Biochemist: We have a nanobody and its target, a DUF2187 domain-containing protein from Vagococcus entomophilus.

The target sequence is: MNDSNPTPSETGRLFAPGTHVTFNLHGSIESGTITKQLTNAAIVHIDACSSNKELIFNTNGQTVINYHRLKLTCS

The starting nanobody is: QVQLQESGGGLVQPGGSLRLSCAASGSISSGDYVGWYRQAPGKQREPVAISQPDAGPYNAEPVKGRFTISRDNAQNKVYLQMNSLKPEDTAVYYCWLLPYSTGRGSWGQGTQVTVSS

Predicted starting complex, target first:
Amino acid sequence: MNDSNPTPSETGRLFAPGTHVTFNLHGSIESGTITKQLTNAAIVHIDACSSNKELIFNTNGQTVINYHRLKLTCS
Amino acid sequence: QVQLQESGGGLVQPGGSLRLSCAASGSISSGDYVGWYRQAPGKQREPVAISQPDAGPYNAEPVKGRFTISRDNAQNKVYLQMNSLKPEDTAVYYCWLLPYSTGRGSWGQGTQVTVSS
């Protein structure tokens, strides 16, 4: 029997794996890349920088962010 | 800060089954993400299964159809039923909790699962 993963919500379809994003996390703006889509949130890789080393250590460099809290990094 | 304690790991033969348990020191609410990650030697920690607050669970492709995540919010426990185990499932398995209220994820200390004949 095969389980299928849930389909991303309509908003989530904007955030395919590989998409670059920013998001507010604990009062700071972080950037990263979508690695997996869940239904209403994405698993994101968090870009490491000099100011977020503790965050990276505590999260192992990834977290889950609701799609409504993500912004695309477009020009 | 919620503390997580895993149990149920061990040595099992290919094709066998294990059930991992994770006890949380605080409340697990329906709005929280909870799940299991694993880390094999020399590899990065990767998501295995995640219980979502308002949707069905996420399962990583290598474990689809074999692993089932569940949670018991009343007892502050998360489970991972692992069936049809393969040698490539050998890893340290970590319980993970992301509380909606804080957004600050917590990890357990890990439990070793070894699948070998």

How does it sit?

Structural biologist: Every structure and binding effect here is computed, and none has been checked experimentally. Numbering is sequential along each chain, not an antibody scheme. The binder's Y33, W96 and L98 gather around target V64, while its P47 and I50 rest on target I43. CDR2 meets target N5, K36, L38 and T39, and CDR3 reaches target H26.

Biochemist: Is predicted binding stronger or weaker with binder change Q52N?

Structural biologist: Much weaker. In CDR2, Q52 hydrogen-bonds to target T39, including its backbone. Asparagine keeps the amide but is one carbon shorter, so it may fall short. The variant has no reliable placement.

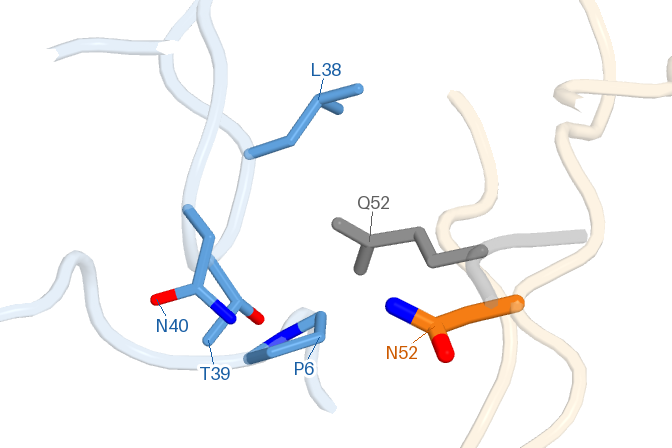
Q52N overlaid on the earlier pose, with the old side chain gray, the new one orange, and target P6, L38, T39 and N40 blue. These views use one predicted model apiece and draw its polar contacts as dashes; the text counts only contacts that most of the models share.

Biochemist: Does G103Q do anything to binding?

Structural biologist: Yes, it is predicted to strengthen it. This CDR3 glycine only grazes target L25 and H26. Glutamine makes a backbone hydrogen bond to H26 and also bonds to target R69, whose charged group suits an amide partner. This design becomes the incumbent.

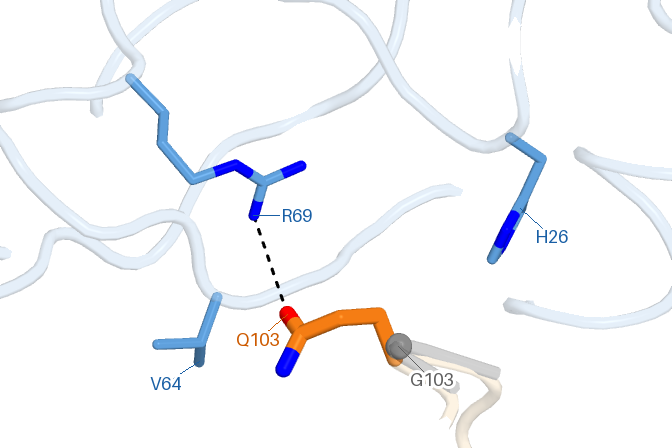
G103Q with target H26, V64 and R69.

Biochemist: Tell me whether P57L affects binding.

Structural biologist: It seems to: modelled binding weakens. Proline and leucine both skim target S4, N5 and P6 from CDR2, so the contacts don't explain the drop.

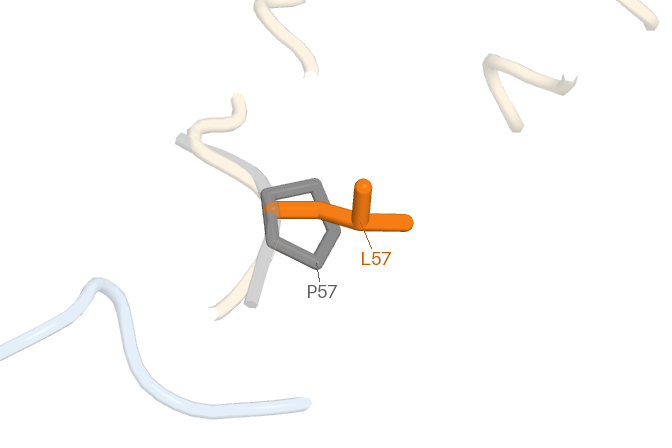
P57L, with no target residue near enough to draw.

Biochemist: Would the nanobody bind better or worse after I50N?

Structural biologist: Far worse, the prediction says. I50 in CDR2 lies against target I43, a hydrophobic pairing that a polar amide probably cannot replace. No dependable complex emerges.

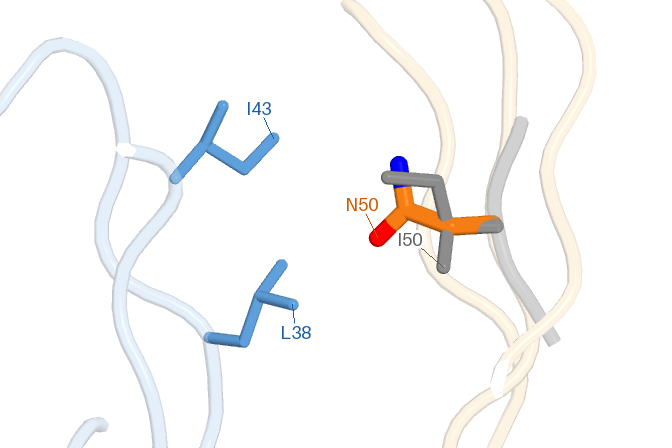
I50N overlaid on the earlier pose, with target L38 and I43.

Biochemist: Is N59Q affinity-enhancing, affinity-reducing or neutral?

Structural biologist: Neutral, as computed. Either residue at this CDR2 position makes a backbone hydrogen bond with target N5, which plausibly makes side-chain length unimportant. The incumbent keeps N59.

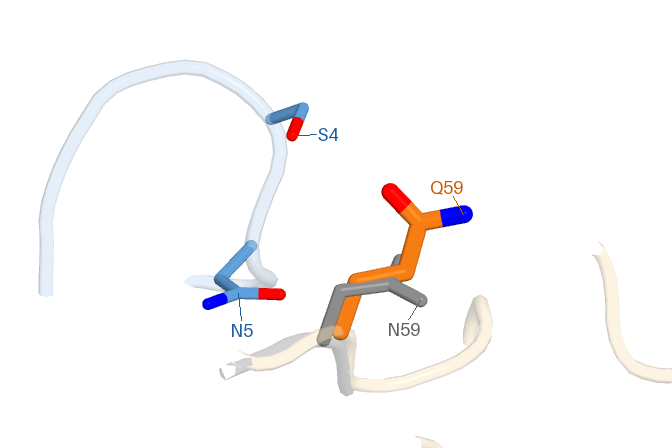
N59Q with target S4 and N5.

Biochemist: How does P57S stack up against the incumbent?

Structural biologist: Roughly level in predicted binding, so it isn't adopted. Serine loses proline's faint contact with target S4 but still brushes N5 and P6. The ring appears dispensable, with a small replacement tolerated better than bulky leucine.

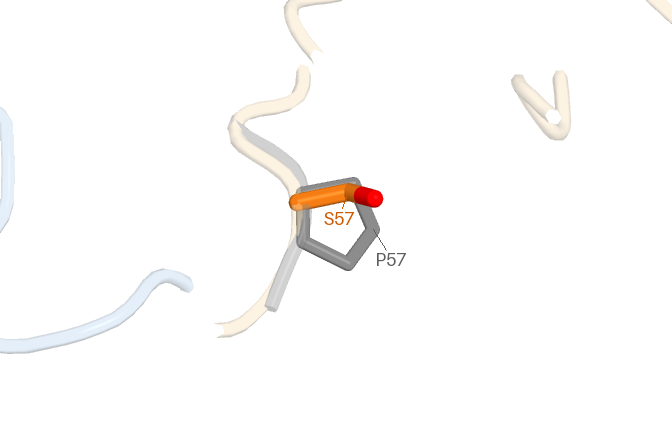
P57S, with no target residue near enough to draw.

Biochemist: Stronger or weaker with R104N?

Structural biologist: Predicted to be much weaker. R104 in CDR3 lies against target H26, and the variant's position is uncertain. Asparagine may be too short to cover the histidine ring as arginine can.

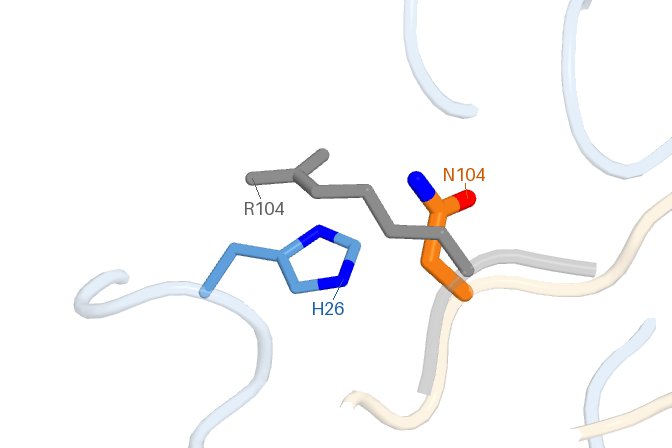
R104N with target H26.

Biochemist: Does Q52I make any difference?

Structural biologist: Yes, it sharply weakens modelled binding and leaves no trustworthy pose. Isoleucine's side chain cannot reproduce glutamine's hydrogen bonds to target T39. Taken with Q52N, this suggests the site needs both polarity and reach.

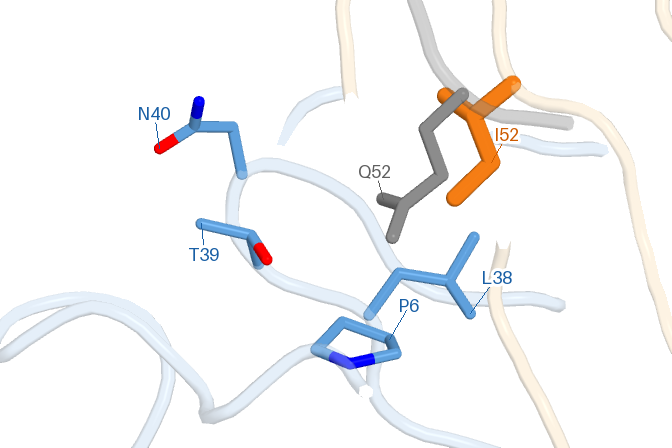
Q52I with target P6, L38, T39 and N40.

Biochemist: Tell me whether Y58K affects binding.

Structural biologist: It seems to: predicted binding falls steeply. The binder's Y58, in CDR2, rests against target N5, K36 and L38. Lysine would put a positive charge beside K36, so repulsion is plausible, though the variant can't be placed with confidence.

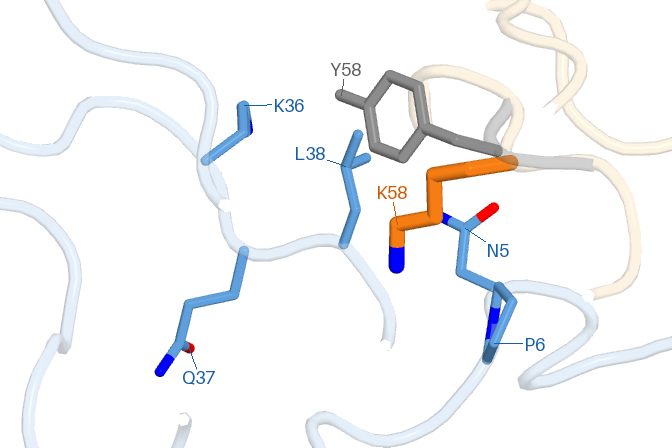
Y58K overlaid on the earlier pose, with target N5, P6, K36, Q37 and L38.

Biochemist: Better or worse after R104S?

Structural biologist: Much worse, according to the model. Arginine's close contact with target H26 dwindles to a graze with serine, again suggesting that a short side chain offers too little surface.

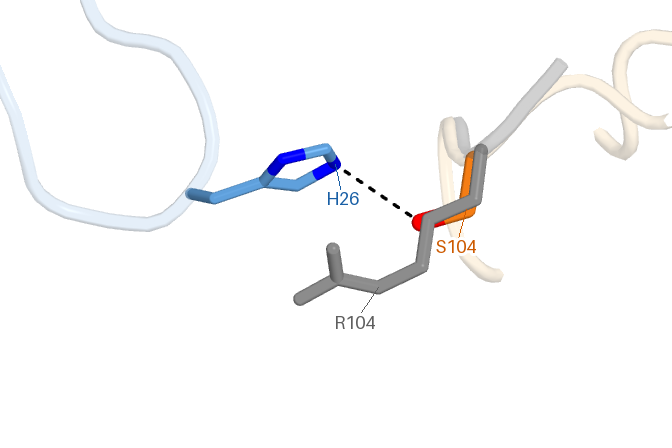
R104S with target H26.

Biochemist: How would you classify L98M?

Structural biologist: Affinity-reducing, by prediction. L98 in CDR3 sits snugly against target V64, whereas methionine only skims T63 and V64. Binder I50 gains contact with target L38, apparently without compensating. Branched leucine may fit the valine better than a flexible chain does.

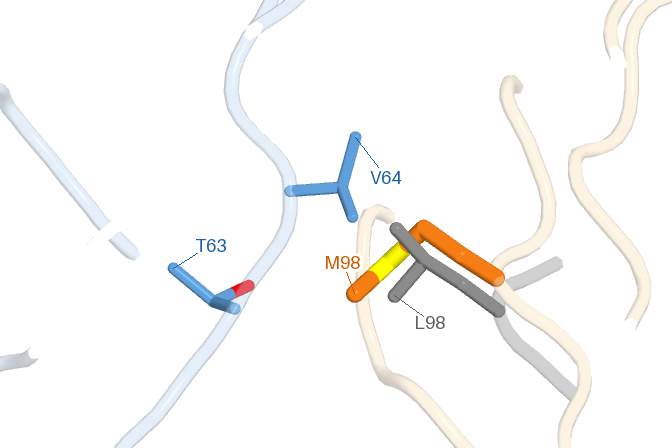
L98M with target T63 and V64.

Biochemist: Where does R104P stand against the incumbent?

Structural biologist: Far behind in computed binding, with no convincing pose. Proline lacks the reach arginine uses to meet target H26, and may also distort the loop.

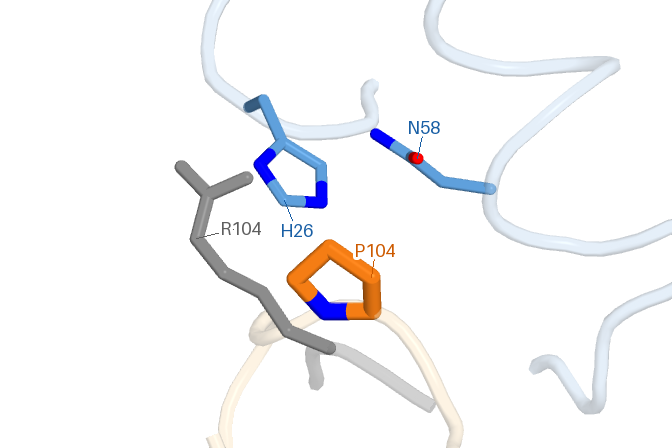
R104P with target H26 and N58.

Biochemist: Is binding stronger or weaker with G56A?

Structural biologist: Neither; it is predicted to be about equal. Both residues lightly touch target P6 from CDR2, and binder Q52 picks up contact with target L38. A methyl group seems to fit without helping, so the incumbent keeps glycine.

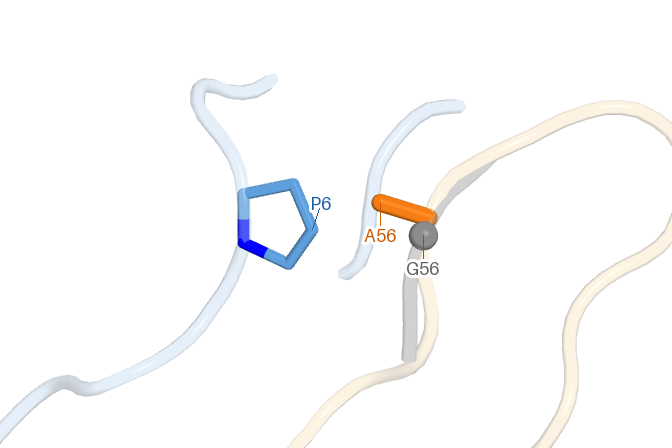
G56A with target P6.

Biochemist: Does T102I do anything?

Structural biologist: Yes, it greatly weakens predicted binding. Threonine and isoleucine alike make only glancing contact with target H26, so the contacts leave this unexplained. The hydroxyl might support CDR3's shape, but that is a guess.

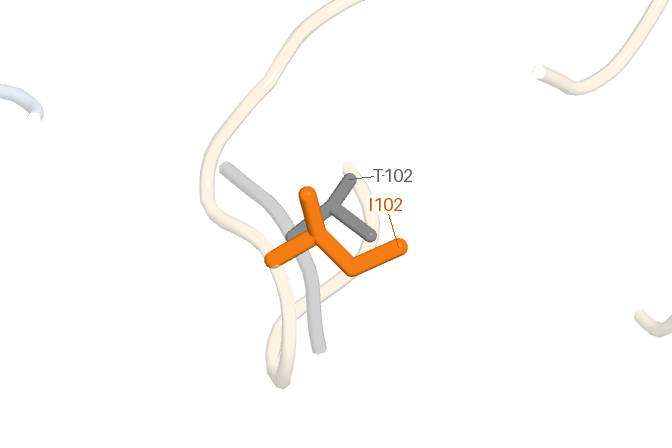
T102I, with no target residue near enough to draw.

Biochemist: Tell me whether G105E matters for binding.

Structural biologist: It seems to: modelled binding weakens greatly. This CDR3 glycine just brushes target N58, while glutamate lies against target T59 and hydrogen-bonds to T63. Binder W107 also gains a bond to target N58's backbone, and binder Q52 meets target L38. These gains don't account for the loss; perhaps burying a charge or giving up glycine's flexibility costs more.

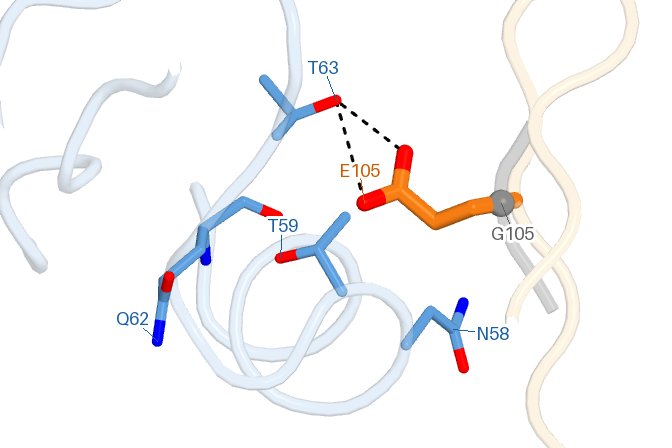
G105E with target N58, T59, Q62 and T63.

Biochemist: Would it bind better or worse after R104L?

Structural biologist: Worse, in the prediction, though less severely than with the other replacements there. Leucine keeps close contact with target H26, which may soften the loss. The backbone hydrogen bond to H26 passes from binder Q103 to T102, suggesting that the loop shifts.

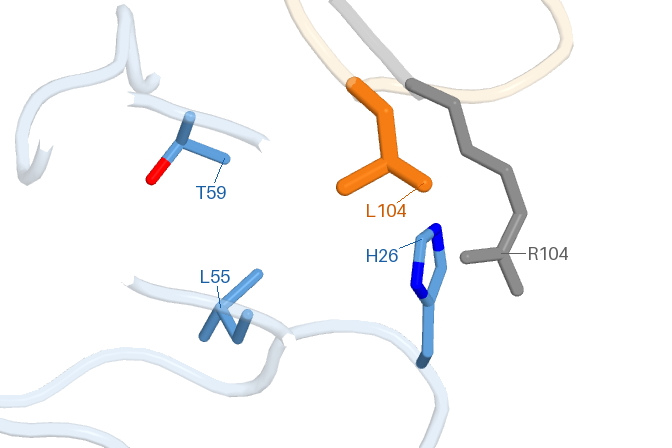
R104L with target H26, L55 and T59.

Biochemist: Is Y58N affinity-enhancing, affinity-reducing or neutral?

Structural biologist: Affinity-enhancing, as modelled. Tyrosine simply rests against target N5, K36 and L38. Asparagine stays against N5 and L38 and adds hydrogen bonds to N5 and K36. A neutral amide can accept a bond from lysine, which may be why it suits a site where another lysine does not. This is the new incumbent, with Q103 retained.

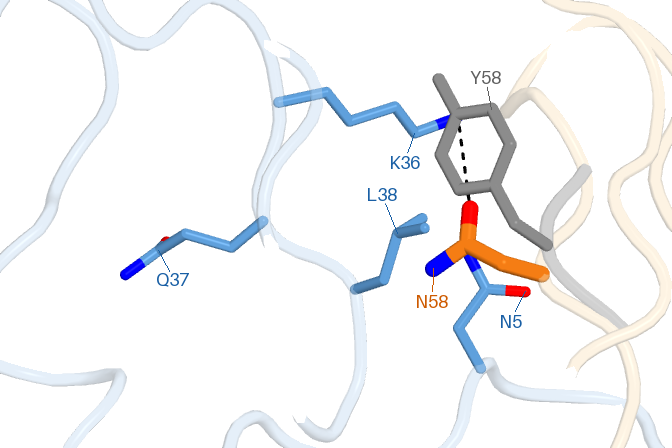
Y58N with target N5, K36, Q37 and L38.

Biochemist: How does I50A compare with that incumbent?

Structural biologist: Far behind in predicted binding, and its placement is unreliable. By now I50 only grazes target L38, so direct contact hardly explains this. Since asparagine also fares badly, isoleucine's hydrophobic bulk may support the binder's own surface.

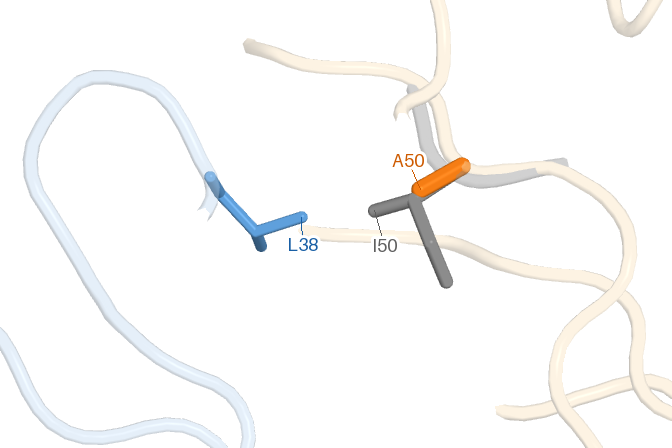
I50A overlaid on the earlier pose, with target L38.

Biochemist: Which design is best overall?

Structural biologist: The one carrying G103Q and Y58N. It is predicted to bind far better than the start, with a confidently modelled interface.

Its sequence is: QVQLQESGGGLVQPGGSLRLSCAASGSISSGDYVGWYRQAPGKQREPVAISQPDAGPNNAEPVKGRFTISRDNAQNKVYLQMNSLKPEDTAVYYCWLLPYSTQRGSWGQGTQVTVSS

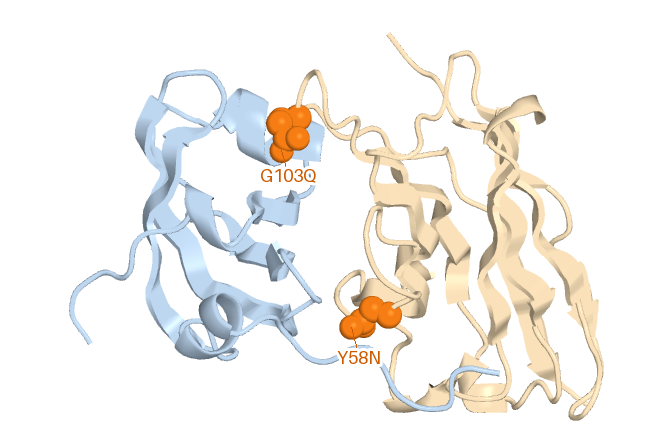
The final complex, with the target pale blue, the binder pale orange and the changed side chains as orange spheres.

Biochemist: What does this target want from a binder?

Structural biologist: The predictions favor a hydrophobic center with well-matched polar groups around it. Binder Y33, W96 and L98 cover target V64, and leucine is preferred to methionine at 98. Framework Y37, P47 and W107 add contacts, though none is varied here.

Around that center, they favor neutral amides on the binder: glutamine at 52 for target T39, asparagine at 58 for target N5 and K36, and glutamine at 103 for target H26 and R69. Binder 104 does best with arginine's long side chain against H26, and 50 with isoleucine's bulk. Binder 56, 57 and 59 tolerate modest changes, with no predicted gain.

They argue against shortening binder 52 or 104, removing the amide at 52, putting positive charge beside target K36, or placing leucine at 57, isoleucine at 102 or glutamate at 105. Lightly contacting residues can still matter, and extra contacts alone don't guarantee better predicted binding.